# Mutations in a minibinder against a cyclic nucleotide-binding domain-containing protein

The target was a cyclic nucleotide-binding domain-containing protein from Bacteroidales.

Target sequence: MDITSFSCPSKDTILQNTMNKLESIWDEISYPKGFILFTKDKIERDVYLIKQGIARAYIEVDGRDITIWFGKENDIIISAQGYVNGEKGYETIELLEDSVLYKMNLKQLHELYQQDLEVCNWARQFIEKEFVGTEHRLISSLSMTATERYLRLMKEKPEILQRVQLRHIASYLGISSEHLSRIRASTKSMTI

Starting binder: MSPKEKILVALRSIHRDQMELYELFGRRARGPGSGVTDEDIDEQRQKIKAKLDELQELIIEAYR

Predicted starting complex, target first:
């Protein structure tokens, strides 16, 4: 989460205090590139903070993989089912690099929110930021060209373009790999 | 309404309920005597869960 608002008087201090508190409930786990962290039809009741690596979320529709999200260092991997017990999800989480994650049980995390206002406020601000990001992606898909969406991705998350295979980026943008290659060629001379 | 517009409306509704859940968490975190029960928290979580299940169906349909 990145809040640069005036309501956040010491972002680095608040973040460090929050991380120290989360450390009491997390387990550090490493997985190799290609590991499937969540499978569709299984529910994980854990939240993962990415210490190192990149993940994607994708859904399968009529035999097609559709990438809906990328996460990198300091992003959080959460199941849609992370709020409730016992339901299967629809998305698969794949690690695109050798990764180090901090695994936290969702029940313990929610208990901590109810005990510590600083952690609760951090979580609320994170959820608000993720909602804004998701909303912008949906609006962009309704109103922007593939080239404009690519340029926005380059500006906002250049590390994804450097570290993720072309086919996954194309899937995320809703275009073919060939179309993406043409966009990259035509925009390479426009970036400094 | 287009499939992606249906997703956006559902997402806004879920976000509203998520903010209410964090409000309940924060009320308990401020100290004893909040009046917020475990049942209040669980009820709000189930409300969000139901909407997440609906969102999942909307997402699958939008990419069909």
């Amino acid at each position: 989460m990145d809040i640069t608002s005036f309501s956040c008087p010491s972002k680095d201090t608040i973040l460090q205090n929050t991380m120290n508190k989360l450390e009491s409930i997390w387990d550090e786990i490493s997985y190799p590139k290609g590991f499937i962290l969540f499978t569709k039809d299984k529910i994980e009741r854990d939240v993962y903070l990415i210490k190192q690596g990149i993940a994607r979320a994708y859904i399968e529709v009529d035999g097609r993989d559709i990438t809906i999200w990328f996460g990198k260092e300091n992003d959080i991997i959460i199941s849609a089912q992370g709020y409730v017990n016992g339901e299967k999800g629809y998305e698969t989480i794949e690690l695109l690099e050798d990764s180090v994650l901090y695994k936290m049980n969702l029940k313990q995390l929610h208990e901590l929110y109810q005990q510590d206002l600083e952690v609760c406020n951090w979580a609320r601000q994170f959820i608000e930021k993720e909602f804004v990001g998701t909303e912008h992606r949906l609006i962009s898909s309704l109103s922007m060209t593939a080239t404009e969406r690519y340029l926005r991705l380059m500006k906002e998350k250049p590390e994804i373009l450097q570290r993720v295979q072309l086919r996954h980026i194309a899937s995320y943008l809703g275009i073919s790999s060939e179309h993406l290659s043409r966009i990259r060629a035509s925009t390479k001379s426009m970036t400094i | 309404m287009s499939p992606k517009e249906k997703i956006l409306v559902a997402l806004r509704s879920i976000h509203r309920d998520q903010m209410e859940l964090y409000e309940l968490f924060g009320r308990r975190a401020r100290g004893p005597g909040s009046g917020v029960t475990d049942e209040d928290i669980d009820e709000q979580r189930q409300k969000i869960k139901a909407k997440l299940d609906e969102l999942q169906e909307l997402i699958i349909e939008a990419y069909r």

All structures and effects came from computing and comparing models of the complexes, not from measurement.

## L11A/F25H/A29V

L11A/F25H/A29V, in the binder's first helix, greatly reduced predicted binding. In the parent, L11 lay against target F131, F25 against target H110, Y113 and Q114, and A29 made a backbone hydrogen bond with target Q114. The mutant could not be placed reliably, and no single mutation could be blamed.

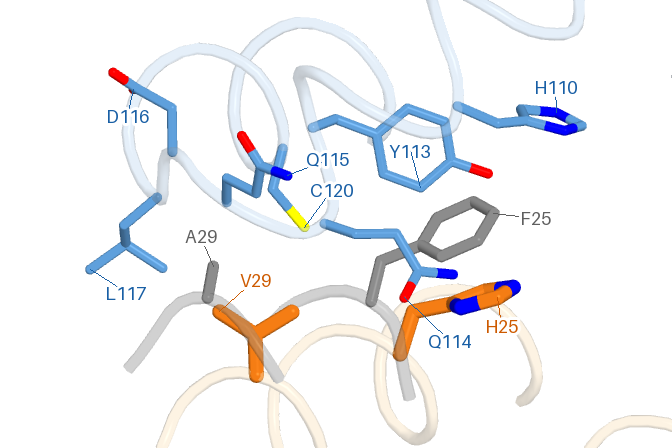
A29V and F25H near target H110, Y113, Q114 and L117, with old side chains gray, new ones orange and target residues blue. In every panel, a dashed line is a polar contact in that particular model; the description keeps to bonds found in a majority of the models.

## Y22Q

Predicted affinity decreased with Y22Q. This first-helix tyrosine had nestled among target Y113, A123, R124 and I127. The glutamine design had no dependable binding mode, but a smaller, polar side chain probably covered this largely nonpolar patch poorly.

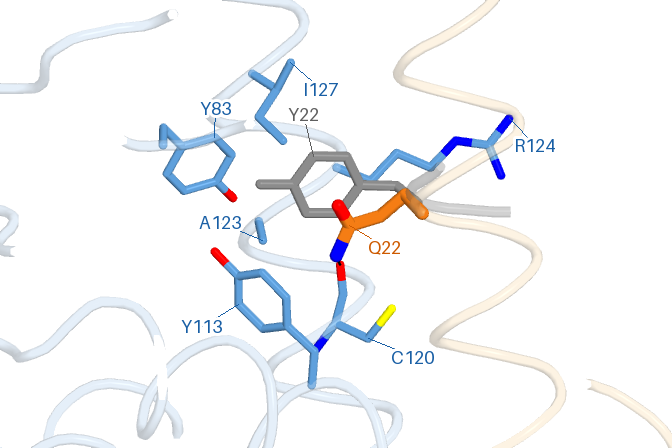
Y22Q among target Y113, A123, R124 and I127.

## S2H/M19Y/R45F

S2H/M19Y/R45F was predicted to destabilize the complex severely. Binder S2, near the N-terminus, and R45, in the second helix, had only grazed the target, whereas M19 rested on target R124, I127 and E128. A rigid ring may have fitted poorly at position 19, although the combined mutations and uncertain placement left the cause open.

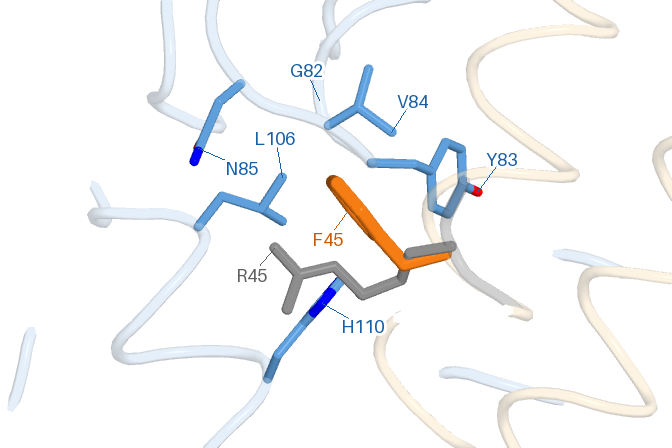
R45F, overlaid on the parent's pose, near target Y83, V84 and H110.

## L52M

L52M, in the second helix, improved predicted binding and became the parent. Like leucine, methionine contacted target A80, while binder E23 gained a salt bridge to target R124. The flexible, unbranched chain may have let the helices settle better, but its own contact did not explain the gain.

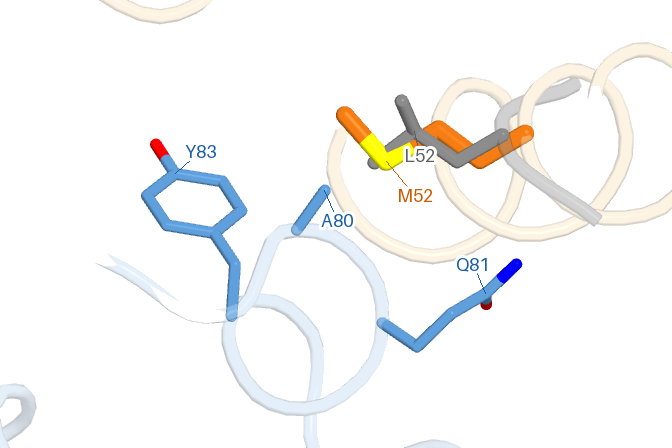
L52M beside target A80, Q81 and Y83.

## M19K/E23Q/A29L

Predicted affinity fell sharply with M19K/E23Q/A29L, and no reliable complex emerged. M19K put a charge where methionine had met target I127 and R124, and E23Q removed the charge paired with R124. A29L added bulk where the binder closely approached target Q114 through L117. Any of these could have contributed.

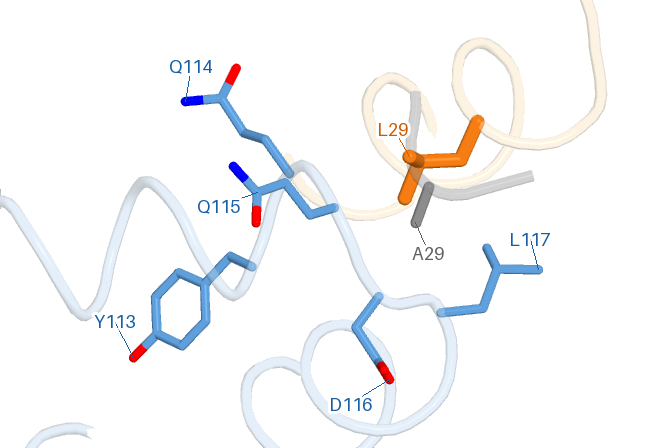
A29L beside target Y113 through L117.

## H15W/E23Q/F25L

H15W/E23Q/F25L was predicted to be strongly deleterious. In the parent's first helix, H15 contacted target E128 and F131, E23 paired with target R124, and F25 lay against target H110, Y113 and Q114. Crowding, lost charge and lost aromatic contact were all plausible causes, but the binder's position was too uncertain to distinguish them.

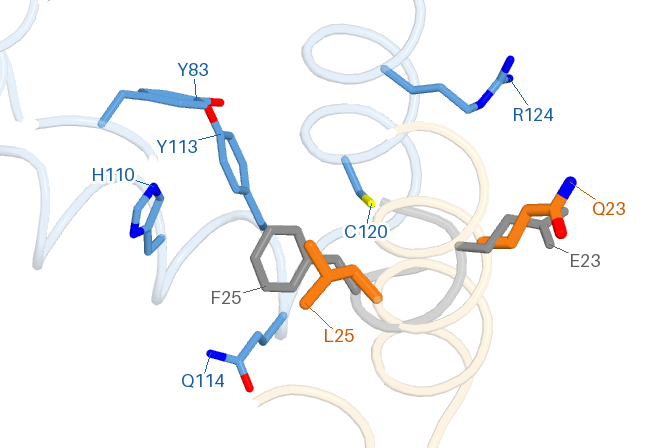
F25L and E23Q near target H110, Y113, Q114 and R124.

## L8F

L8F reduced predicted binding. Early in the first helix, phenylalanine kept leucine's contact with target E135 and reached target L138, as did binder K4. These added contacts did not account for the decline, showing that more contact need not mean a better design.

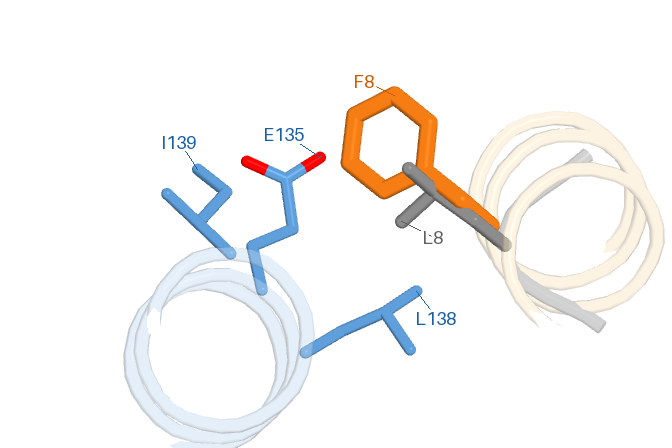
L8F beside target E135, L138 and I139.

## F25Y

F25Y was predicted to stabilize the complex and was carried forward with L52M. The ring stayed against target Y113 and Q114 but left H110, and binder Q18 gained contact with target I127. Tyrosine may have suited this partly polar site by adding a hydroxyl while preserving the aromatic face.

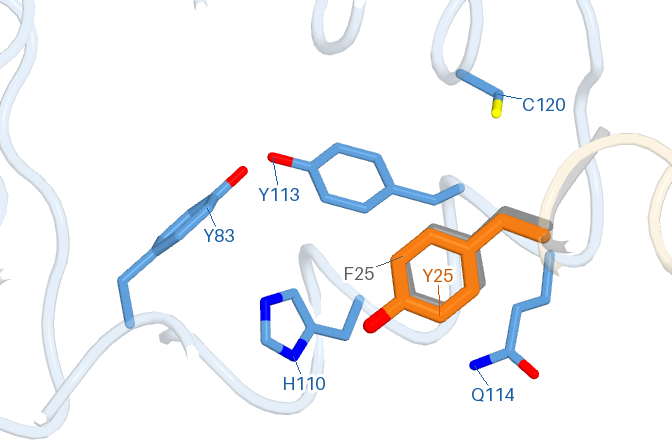
F25Y near target H110, Y113 and Q114.

## Q18E

Predicted binding was essentially unchanged by Q18E, which was not retained. Glutamine had rested on target I127, whereas glutamate only brushed target V84 and I127. That first-helix contact therefore seemed to contribute little.

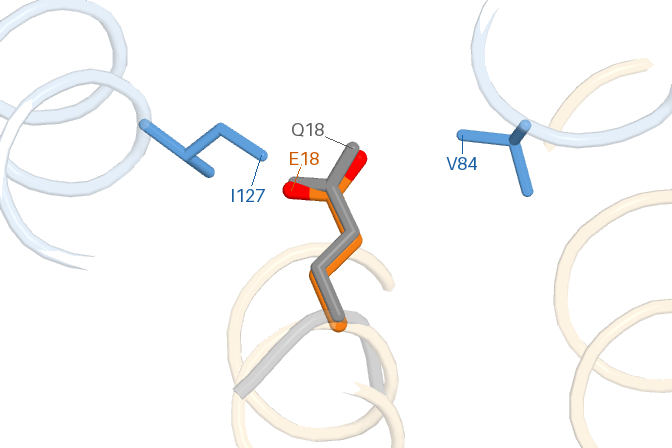
Q18E near target V84 and I127.

## Y22N

Y22N caused a large decrease in predicted affinity. The parent's tyrosine hydrogen-bonded to target Y83 and lay among target Y113, A123, R124 and I127, while the mutant lacked a well-defined placement. Like glutamine, asparagine was probably too small and polar for this site.

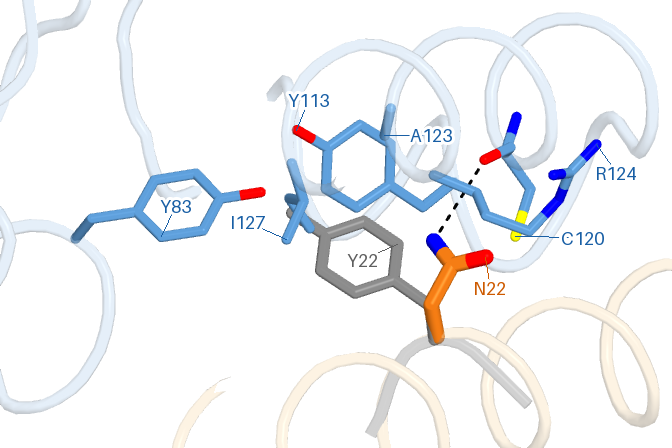
Y22N among target Y83, Y113, A123, R124 and I127.

## D53F

D53F, in the second helix, was predicted to be deleterious. Aspartate had hydrogen-bonded to target Q81, which phenylalanine scarcely reached. The mutation apparently gave up a polar interaction without burying the new ring in return.

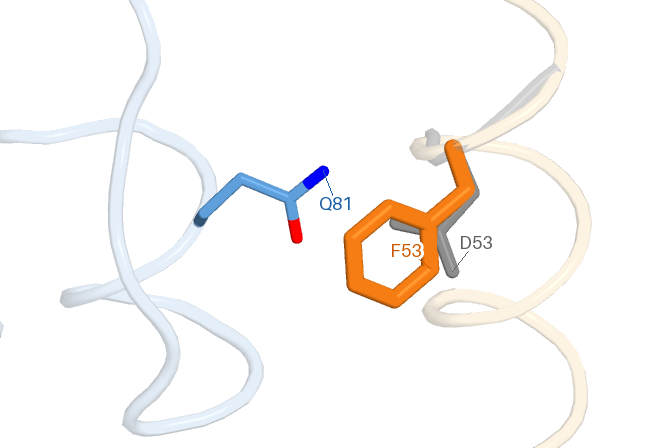
D53F beside target Q81.

## E5Q/I7M/L11F

E5Q/I7M/L11F was predicted to be neutral, and the parent was kept. Q5 preserved contact with target L142, as F11 did with target F131 and T134. M7 largely lost target L138, but binder L8 picked it up. This end of the first helix appeared to tolerate some variation.

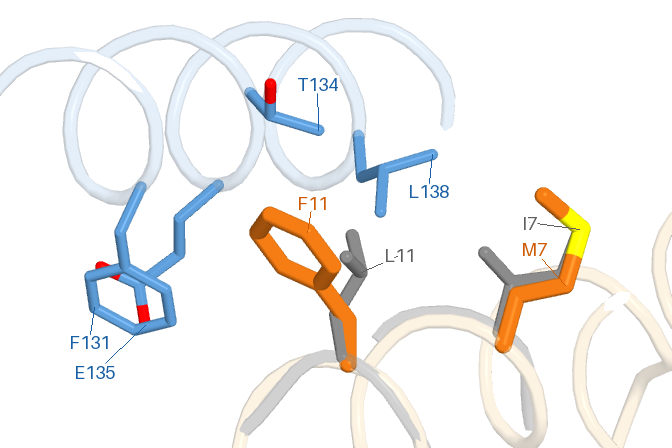
L11F and I7M near target F131, T134 and L138.

## K49W

Predicted binding dropped steeply with K49W. Tryptophan still met target N85 and E87 from the second helix, but binder L11 lost target T134, and binder M52 and D53 lost their packing and hydrogen bond, respectively, with target Q81. The bulky ring may have displaced the binder, and it lacked lysine's charge complementarity with E87.

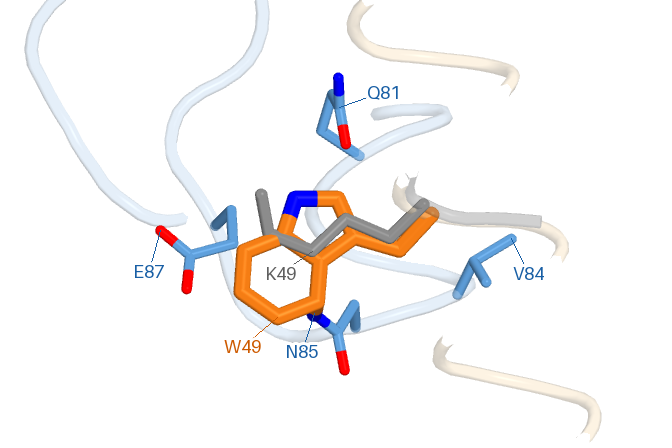
K49W near target Q81, N85 and E87.

## Y25R

Y25R was predicted to destabilize the complex greatly. Arginine retained contact with target Y113 and Q114 and added H110, yet hydrogen bonds from binder R28 to target Q114 and from binder R45 to target H110 disappeared. Another positive charge may have disturbed those arginines while replacing the ring poorly.

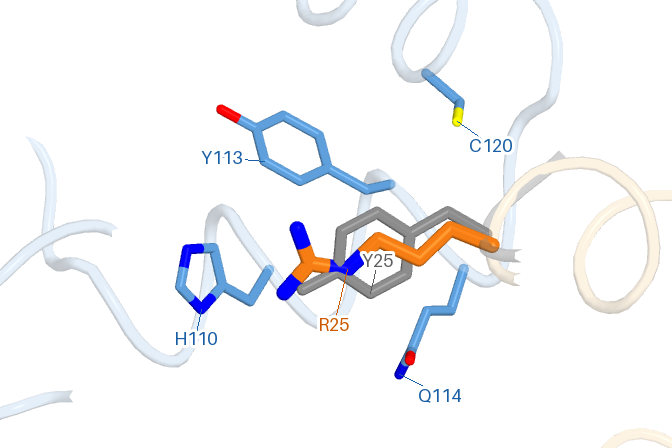
Y25R beside target H110, Y113 and Q114.

## I7L/Q56E/I59M

Predicted affinity increased with I7L/Q56E/I59M, which became the parent. L7 and E56 preserved contacts with target L138 and Y90, respectively. Late in the second helix, binder I59 had met only target Y90, whereas M59 also reached target I59 and I68.

Binder L55, Y63 and R64 gained packing against target Y90, I68 and D62, respectively, while binder L11, D53 and Y63 lost interactions with target T134, Q81 and V61. Broader hydrophobic contact around methionine was a plausible explanation, although no design isolated it.

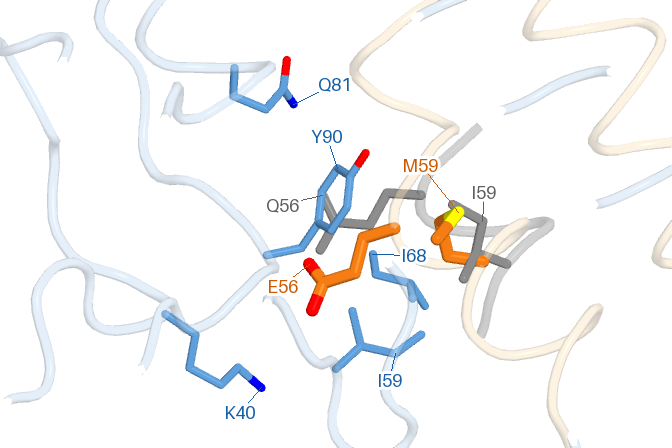
I59M and Q56E near target I59, I68 and Y90.

## Y22F/M52W/E56D

Y22F/M52W/E56D left predicted binding about the same and was not adopted. F22 lost tyrosine's hydrogen bonds but occupied the same patch. W52 exchanged target V84 for Y90, which the shorter D56 hardly reached. Elsewhere, binder Y25 gained a hydrogen bond to target H110 and binder L21 met target V84, while binder L55 and M59 lost target Y90 and I59, respectively. Gains and losses may have balanced.

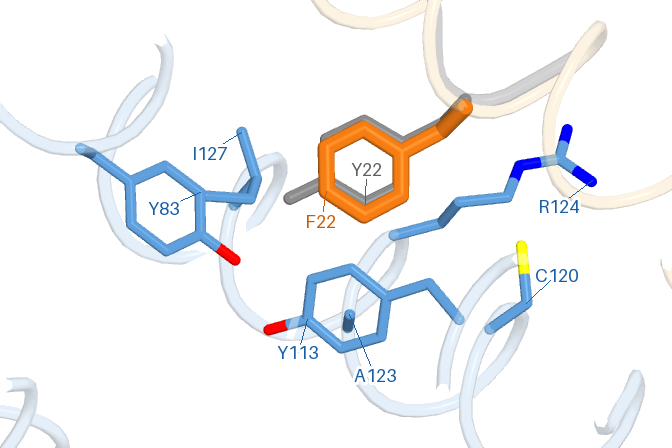
Y22F among target Y83, Y113, A123, R124 and I127.

## Y22M/Q46L/R64L

Y22M/Q46L/R64L was predicted to be neutral, so the parent stood. M22 kept the packing against target Y113, A123, R124 and I127 without tyrosine's hydrogen bonds, suggesting that nonpolar bulk mattered most there. Binder position 46 had little target contact before or after. At the C-terminus, L64 still touched target V61 but lost the salt bridge to target D62.

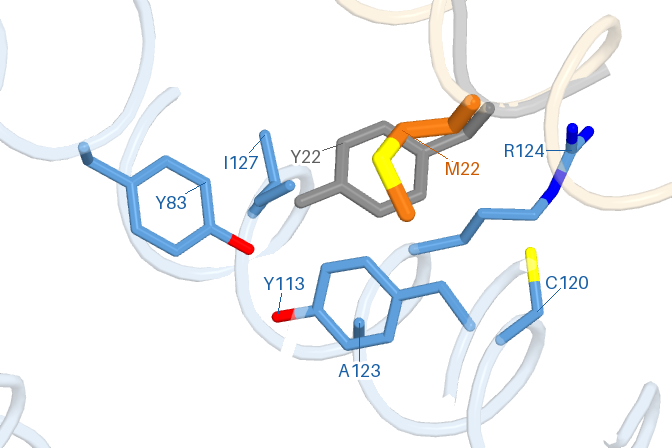
Y22M among target Y113, A123, R124 and I127.

## L52M, F25Y and I7L/Q56E/I59M together

The best design carried I7L/F25Y/L52M/Q56E/I59M. Its predicted binding was greatly improved over the start, and its interface was modelled with confidence.

Final binder: MSPKEKLLVALRSIHRDQMELYELYGRRARGPGSGVTDEDIDEQRQKIKAKMDELEELMIEAYR

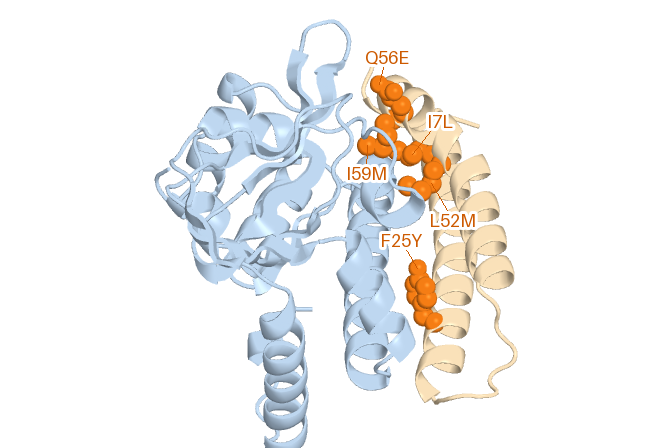
The final complex, with the target pale blue, the binder pale orange and mutated side chains as orange spheres.

Along the binder's first helix, the predictions favored a large hydrophobic residue at position 22, against target Y113, A123 and I127, and tyrosine at 25, beside target Y113 and Q114. Binder L7, L8, R12, H15 and M19 extended this face, and A29 lay close to the target backbone. H15, M19 and A29 were changed only in combinations, so their individual importance remained uncertain.

Along the second helix, the predictions favored lysine at 49 near target E87, aspartate over phenylalanine at 53, and methionine at 52 against target A80. Methionine at 59, facing target I59, I68 and Y90, was favored as part of a combination. The models argued against small polar residues at 22, arginine at 25, and the bulky aromatics tried at 8, 49 and 53.